# Designing a minibinder against a Cryptosporangium anti-sigma factor antagonist

An arginine stands out on one helix of the target, an anti-sigma factor antagonist from Cryptosporangium, its long, charged side chain set among mostly small or nonpolar neighbors. The starting binder is a helical protein of 67 residues. All structures and outcomes here are computed, and none has been checked by experiment.

Target sequence: MNLSVIVSNAGEADNVGVLRLSGELDIATSGTLRQSLDALRDQGRENLVLDLSGVTFCDSTGLGTVATHARWVMQVGGALVVCGLRPDVEAVFAISGLSTVLPTATSLDHAVELAAAGTSPN

Starting binder: MSPIERIKAILAREVKRIRREGGPFSPETVREVTELGRELFEGPDLDSFLRILRALEEFLREMAAAQ

The predicted pose of the binder on its target:
Amino acid sequence: MNLSVIVSNAGEADNVGVLRLSGELDIATSGTLRQSLDALRDQGRENLVLDLSGVTFCDSTGLGTVATHARWVMQVGGALVVCGLRPDVEAVFAISGLSTVLPTATSLDHAVELAAAGTSPN
Amino acid sequence: MSPIERIKAILAREVKRIRREGGPFSPETVREVTELGRELFEGPDLDSFLRILRALEEFLREMAAAQ
Repeated sequence: MNLSVIVSNAGEADNVGVLRLSGELDIATSGTLRQSLDALRDQGRENLVLDLSGVTFCDSTGLGTVATHARWVMQVGGALVVCGLRPDVEAVFAISGLSTVLPTATSLDHAVELAAAGTSPN
Repeated sequence: MSPIERIKAILAREVKRIRREGGPFSPETVREVTELGRELFEGPDLDSFLRILRALEEFLREMAAAQ
């Protein structure tokens, strides 16, 4: 079981942190994601995109890791946008209520646009 | 009744309806569960929300397997 997390910057001022995941996101690999998210939090990065298009399996432990970090992002007024959700993961995301509080996008480019715009006052 | 018990009761009712009538989740059930989930996520008890994620995953997996 493996999860790869690749971190990059996007947006006009490189103000959006992008985490691209590949592999399986579950109890055995969620620590890798958590470490990457914690590092970005420690750097004060409040505008993030989480790209799950390379994730072949995601369970509730994986989603819980995302939800926990999203809670922090919301508390500091940032934006966490998720894209690339598989239909089965998207169903859990929707019915749990996460989709009402976390923006989702169908593409990475759109997710970056949302994350960059989400910190605008108004 | 605790938030997890409420969600489980709602899902149990929906399973009975789907077995009897077929079809997807009713829009009312989706709204009810979604609203409870959002309230838990935004509230002080994030652990209850995380438990609900697991319950929902198990429920959806069971429904897919039973098709």

Each variant is built on the best design so far and compared with it. Replacements are always in the binder.

## L to K at position 46

Does predicted binding go up, down or stay flat? Down, by a long way. The binder's L46, in helix 3, rests against the target's T68, while the lysine variant has no reliable bound arrangement. A positive charge near the target's R71 may be the trouble.

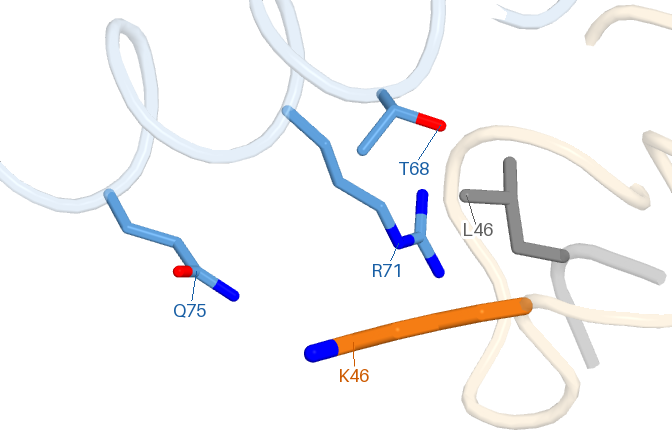
L to K at position 46 is shown near the target's T68, R71 and Q75, with the old side chain gray, the new one orange and target residues blue. Throughout, dashed lines are the polar contacts of just the one model drawn; the text goes by what most predictions agree on, which may be fewer bonds.

## R to H at position 38, E to N at 42, P to G at 44, F to K at 49

Which is predicted to bind more strongly, this variant or the best design so far? The existing design, by far. Its R38 and E42 touch the target's V101, P44 grazes R71, and F49 lies against A67, S96 and L98. The variant cannot be placed with confidence. Lysine seems ill suited to the largely nonpolar patch under position 49, though any of the replacements could contribute.

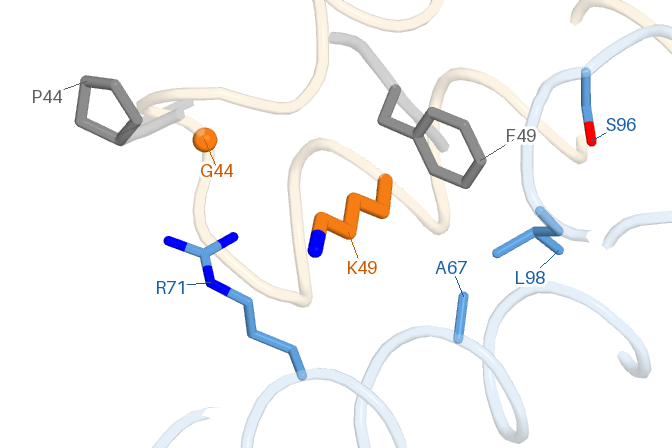
F to K at position 49 and P to G at 44 are overlaid on the earlier pose, near the target's A67, R71, S96 and L98.

## F to L at position 49

Is modelled binding tightened or loosened? Greatly loosened, by the look of it. Leucine keeps this helix 3 position nonpolar, yet no dependable complex emerges. Spanning the target's A67, S96 and L98 probably takes the broad ring.

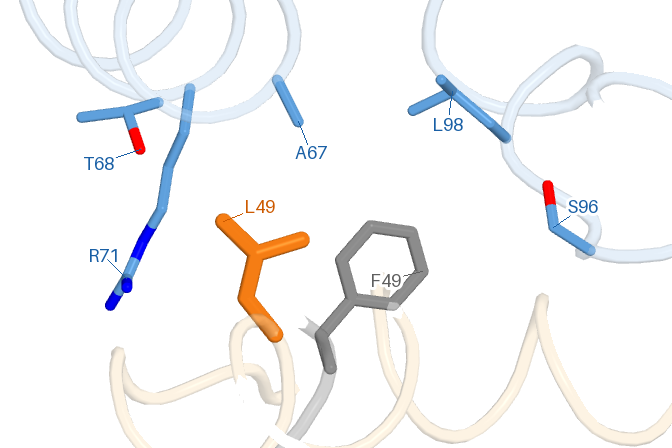
F to L at position 49 appears with the target's A67, T68, R71, S96 and L98.

## P to D at position 44

What would you expect this to do to binding? Probably weaken it severely, the prediction says, leaving no convincing pose. The binder's P44 only brushes the target's R71, so contacts explain little. Proline may hold the loop before helix 3 in a useful shape.

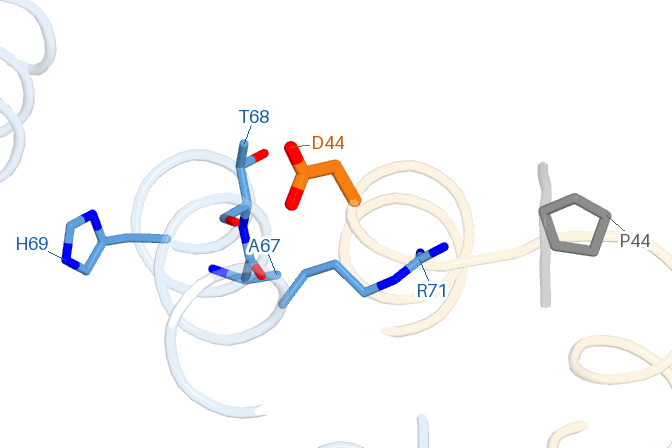
P to D at position 44 is overlaid on the earlier pose, beside the target's A67, T68, H69 and R71.

## R to E at position 38, F to Y at 41, L to V at 46, E to A at 57

How would you describe the predicted impact on binding? Strongly negative, most likely, and the variant's placement is uncertain. The original side chains reach across the site, from the target's V101 through R71 and T68 to S60. Alanine cannot supply the side-chain hydrogen bonding of the binder's E57 to S60, but the blame cannot be apportioned.

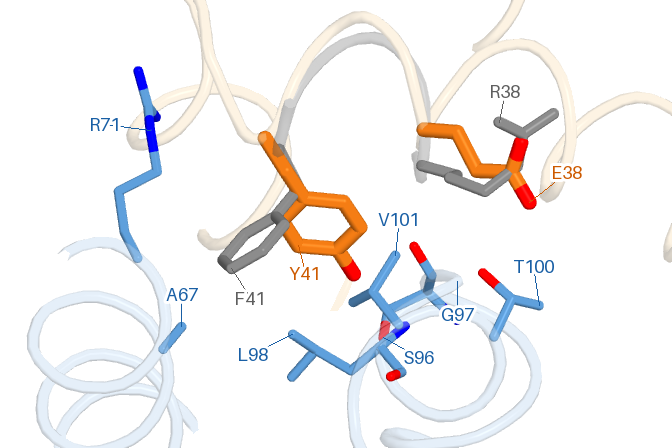
F to Y at position 41 and R to E at 38 are overlaid on the earlier pose, around the target's A67, R71, L98 and V101.

## L to M at position 50

Briefly, what does this do to computed binding? It impairs it. The binder's L50 covers the target's G64, and methionine yields no trustworthy pose. Glycine leaves the helix surface exposed, and branched leucine may fit there better than a longer, more flexible chain.

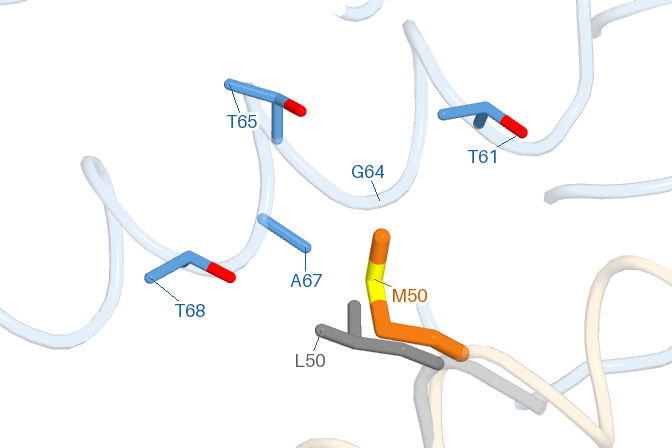
L to M at position 50 is drawn with the target's T61, G64, T65, A67 and T68.

## E to R at position 42, R to Y at 54, E to L at 57

Up, down or flat for predicted binding? Down. The binder's L57 gives up hydrogen bonds to the target's S60 and meets D88, V89 and V92 instead. Its Y54 settles against D59 and S60, and R42 moves from V101 to the target's terminal N122. Contacts with T68, L98 and G64 disappear, suggesting a shifted binder whose new packing does not repay the loss.

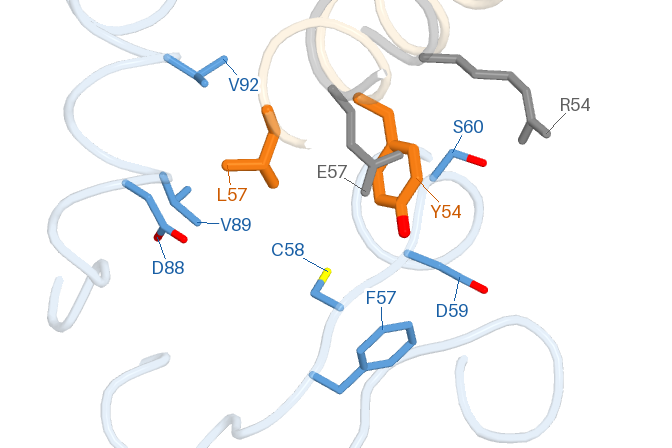
E to L at position 57 and R to Y at 54 are shown near the target's D59, S60, D88, V89 and V92.

## L to M at position 46, F to L at 49, L to I at 50, L to Q at 60

Does this variant or the best design so far rank higher for predicted binding? The existing design, by a wide margin. The variant alters helix 3 residues facing the target's T68, A67, G64 and V92, and finds no clear pose. Leucine at 49 is already damaging alone, so little can be learned about the others.

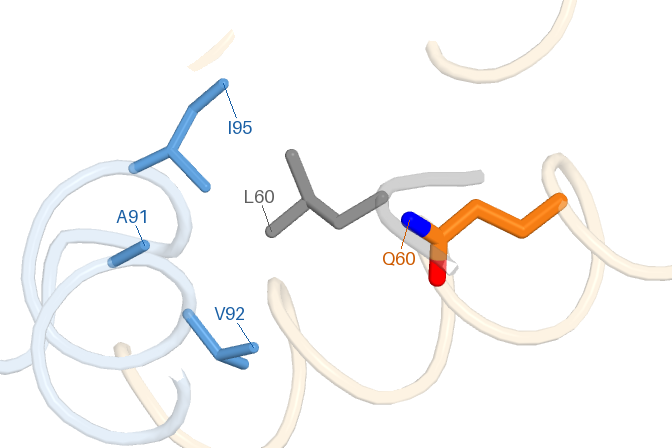
L to Q at position 60 is overlaid on the earlier pose, beside the target's A91, V92 and I95.

## T to G at position 34

Does this tighten or loosen predicted binding? It appears to tighten it, and the variant becomes the best design so far. In helix 2, the binder's T34 hydrogen-bonds to the backbone of the target's A94 and I95 and touches G97. Glycine instead makes a backbone-to-backbone hydrogen bond with I95. The binder's V30 gains the target's A94, while L60 lets go of V92. Removing the side chain plausibly lets the backbones draw closer.

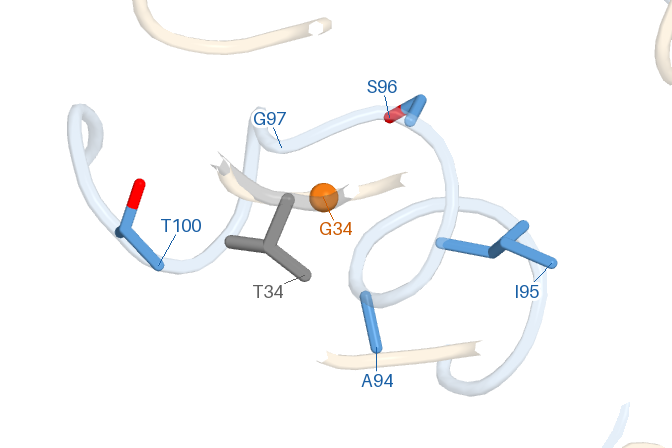
T to G at position 34 appears with the target's A94, I95, S96, G97 and T100.

## K to R at position 8, F to I at 25, G to A at 34

What effect on binding would you expect? Probably a steep weakening, as no credible complex is predicted. The binder's K8 has no lasting target contact, while F25 and G34 both meet the target's I95. An added methyl at 34 might crowd that approach, but threonine is accommodated there in the starting design, so the other replacements may matter.

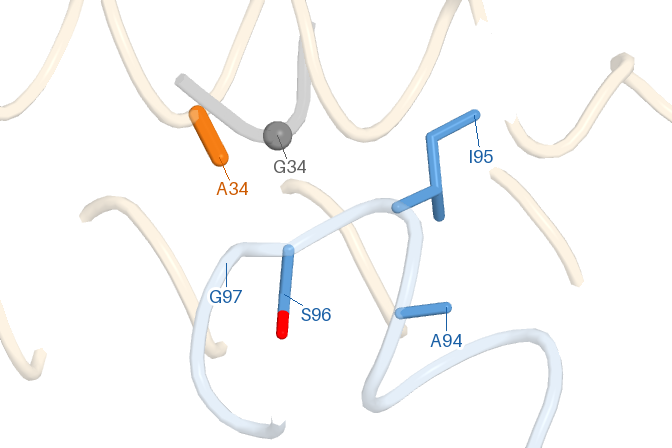
G to A at position 34 is overlaid on the earlier pose, near the target's A94, I95, S96 and G97.

## F to V at position 41

What is the impact on modelled binding? Very negative, most likely, with no settled pose. From helix 2, the binder's F41 fills a pocket lined by the target's A67, A70, R71, M74, L98 and V101. Valine is presumably too short to fill it.

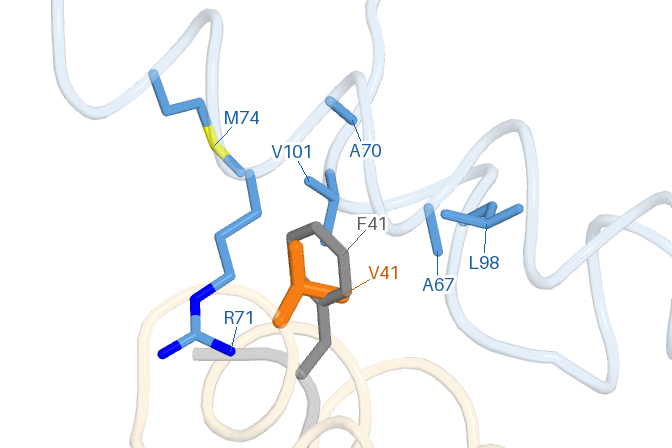
F to V at position 41 is drawn among the target's A67, A70, R71, M74, L98 and V101.

## G to S at position 34, R to Y at 38, L to F at 50

In short, how does predicted binding fare? It is badly impaired, and the variant docks unreliably. The replacements add a side chain beside the target's I95 and rings beside V101 and G64. Crowding is plausible, though no single cause is isolated.

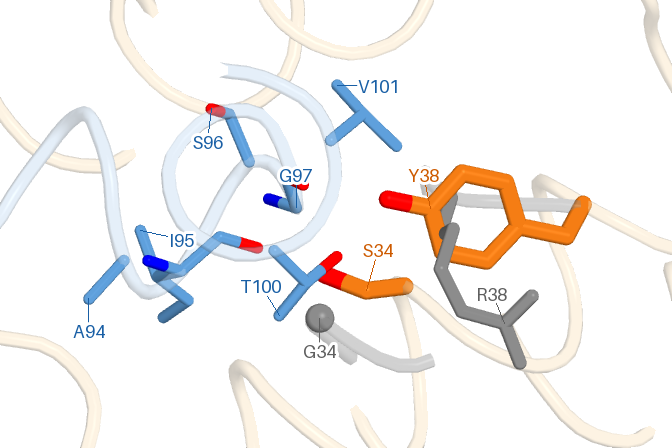
G to S at position 34 and R to Y at 38 are overlaid on the earlier pose, near the target's I95, G97 and V101.

## E to W at position 42, G to Q at 43, L to E at 46

Is predicted binding up, down or flat? Flat, so these replacements are not kept. The binder's W42 lies on the target's M74 and V101, where glutamate only skims V101. Its Q43 preserves the backbone hydrogen bond to R71, and P44 adds another. E46 trades packing on T68 for a hydrogen bond and stays against R71. Position 46 can thus carry a negative charge in this company, although gains and losses may be cancelling.

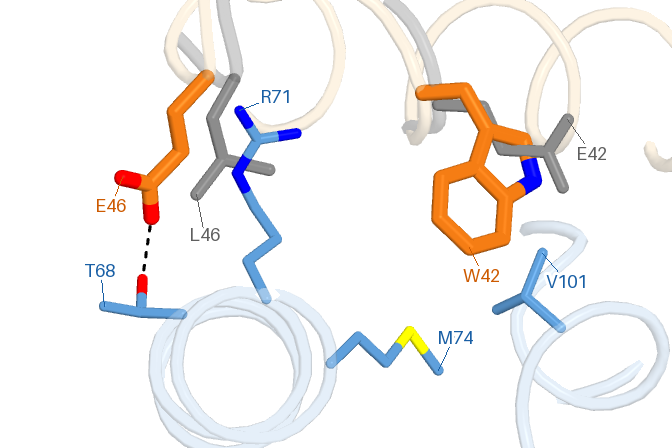
L to E at position 46 and E to W at 42 are shown with the target's T68, R71, M74 and V101.

## K to E at position 8, L to F at 46, I to N at 52

Which should bind more strongly, this variant or the best design so far? The variant is predicted to be stronger and takes over. The binder's F46 keeps leucine's contacts with the target's T68 and R71 and extends to A67. Its L53 picks up the target's S96 as F49 and L56 release it. Positions 8 and 52 make no steady target contact, so the ring is the likeliest contributor, though it is not tested alone.

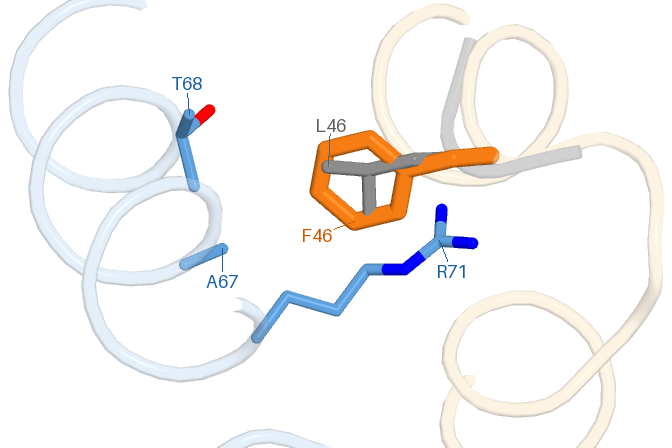
L to F at position 46 appears beside the target's A67, T68 and R71.

## A to I at position 55

Is computed binding tightened or loosened? Tightened, it seems, and isoleucine is carried forward. Neither side chain is in regular contact with the target, but the binder's L53 gains the target's S60 and L56 regains S96. The effect looks indirect, perhaps through the seating of helix 3.

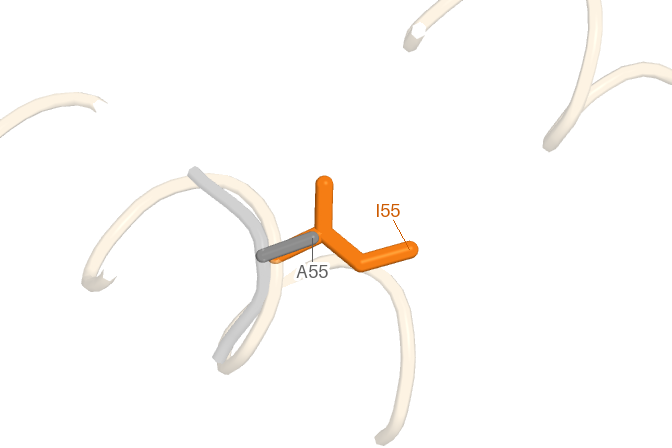
A to I at position 55 is shown, with no target residue close enough to draw.

## S to T at position 2, F to V at 25, E to A at 35, E to L at 42

What would you expect these to do to binding? Probably strengthen it, according to the prediction, and all four are kept. The binder's L42 rests on the target's V101, a nonpolar match where glutamate no longer holds steady contact. Its R38 gains a hydrogen bond to the backbone of the target's T100. V25 mostly withdraws from the target's I95, and positions 2 and 35 stay off the interface. The credit belongs to the set.

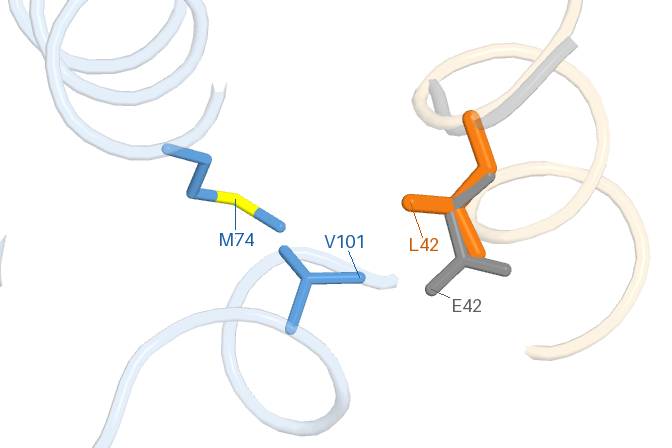
E to L at position 42 is drawn with the target's M74 and V101.

## G to K at position 37

How would you describe the effect on predicted binding? Sharply negative, most likely. The binder's G37, in helix 2, just grazes the target's S96. Lysine presses against it, and the binder's L42 loses the target's V101. The long, charged chain may wedge the helix away.

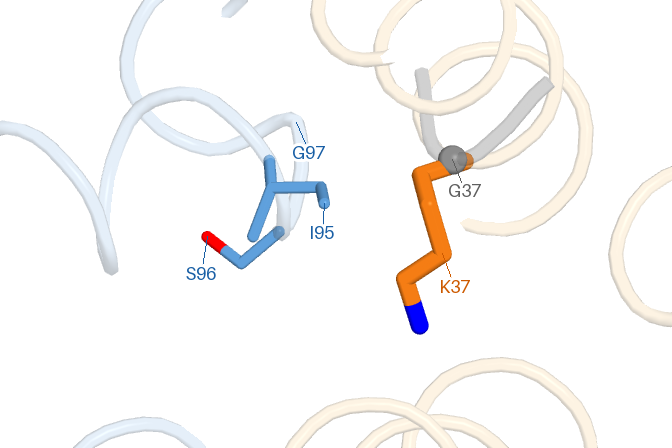
G to K at position 37 appears near the target's I95, S96 and G97.

## F to I at position 41, L to A at 42, F to L at 46, L to S at 53

Briefly, what happens to modelled binding? It is impaired. The binder's I41 retains the target's L98 and V101 and the backbone bond to R71, but loses packing on A67, A70, R71 and M74. Its A42 leaves V101 and S53 leaves L63, while L46 keeps the ring's partners. The binder's F49 picks up the target's L63 and S96, but L50 loses G64. Smaller side chains together seem to underfill the interface.

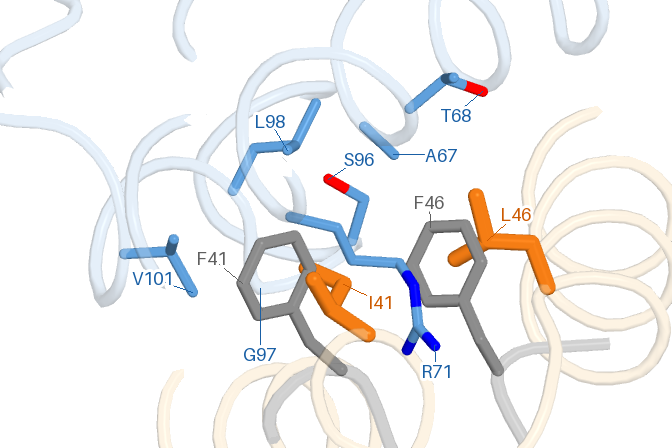
F to I at position 41 and F to L at 46 are shown around the target's A67, T68, R71, L98 and V101.

## F to Y at position 41

Does predicted binding move up, down or stay flat? It stays flat, and phenylalanine remains. Tyrosine occupies much the same pocket, losing the target's A70 but adding a hydrogen bond to the backbone of R71, while the binder's L42 gains M74. The ring appears to matter more than the hydroxyl.

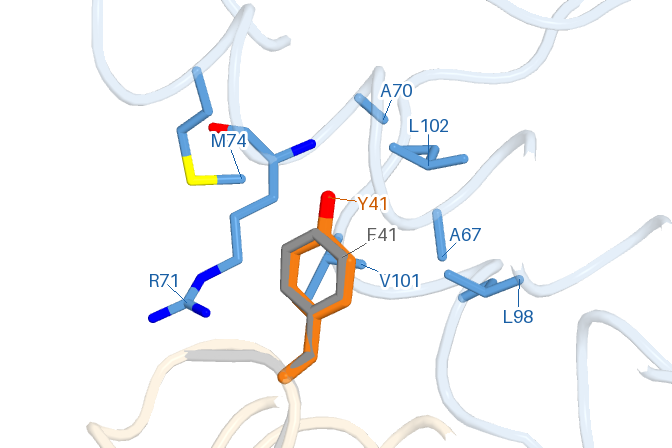
F to Y at position 41 is drawn among the target's A67, A70, R71, M74, L98, V101 and L102.

## The best design and what the target wants

The overall best design carries T2, E8, V25, G34, A35, L42, F46, N52 and I55. It is predicted to bind far better than the start, with a confidently modelled interface.

Final binder: MTPIERIEAILAREVKRIRREGGPVSPETVREVGALGRELFLGPDFDSFLRNLRILEEFLREMAAAQ

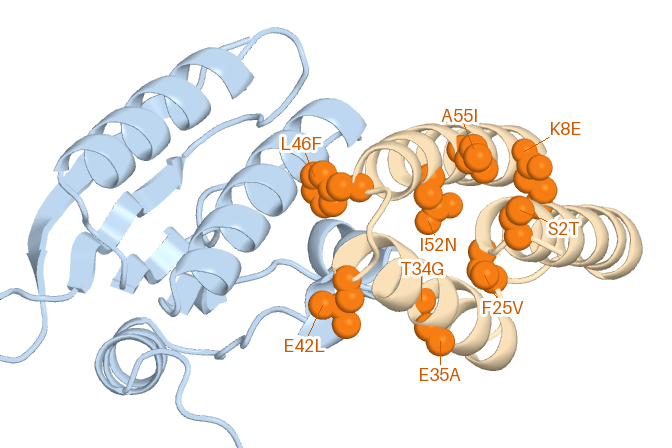
The final complex shows the target in pale blue and the binder in pale orange, with side chains that differ from the start as orange spheres.

The predictions favor aromatic rings at the center of the interface: phenylalanine or tyrosine at binder position 41, in the pocket by the target's R71, M74, L98 and V101, and phenylalanine at 49, over A67 and L98. With less certainty, they favor phenylalanine at 46 against T68 and R71, and leucine at 42 against V101.

Around these, the favored binder keeps L50 over the target's G64, L53 on L63, and V30, V33, L56 and F59 around I95. Hydrogen bonds join the binder's R38 to the target's T100 backbone, its G43 backbone to R71, and its E57 to S60. Glycine is favored at 34 and 37, where helix 2 passes close to the target, as are proline at 44 and isoleucine at 55.

The predictions advise against shrinking the rings at 41 or 49, and against lysine at 37 or 46, aspartate at 44 and methionine at 50.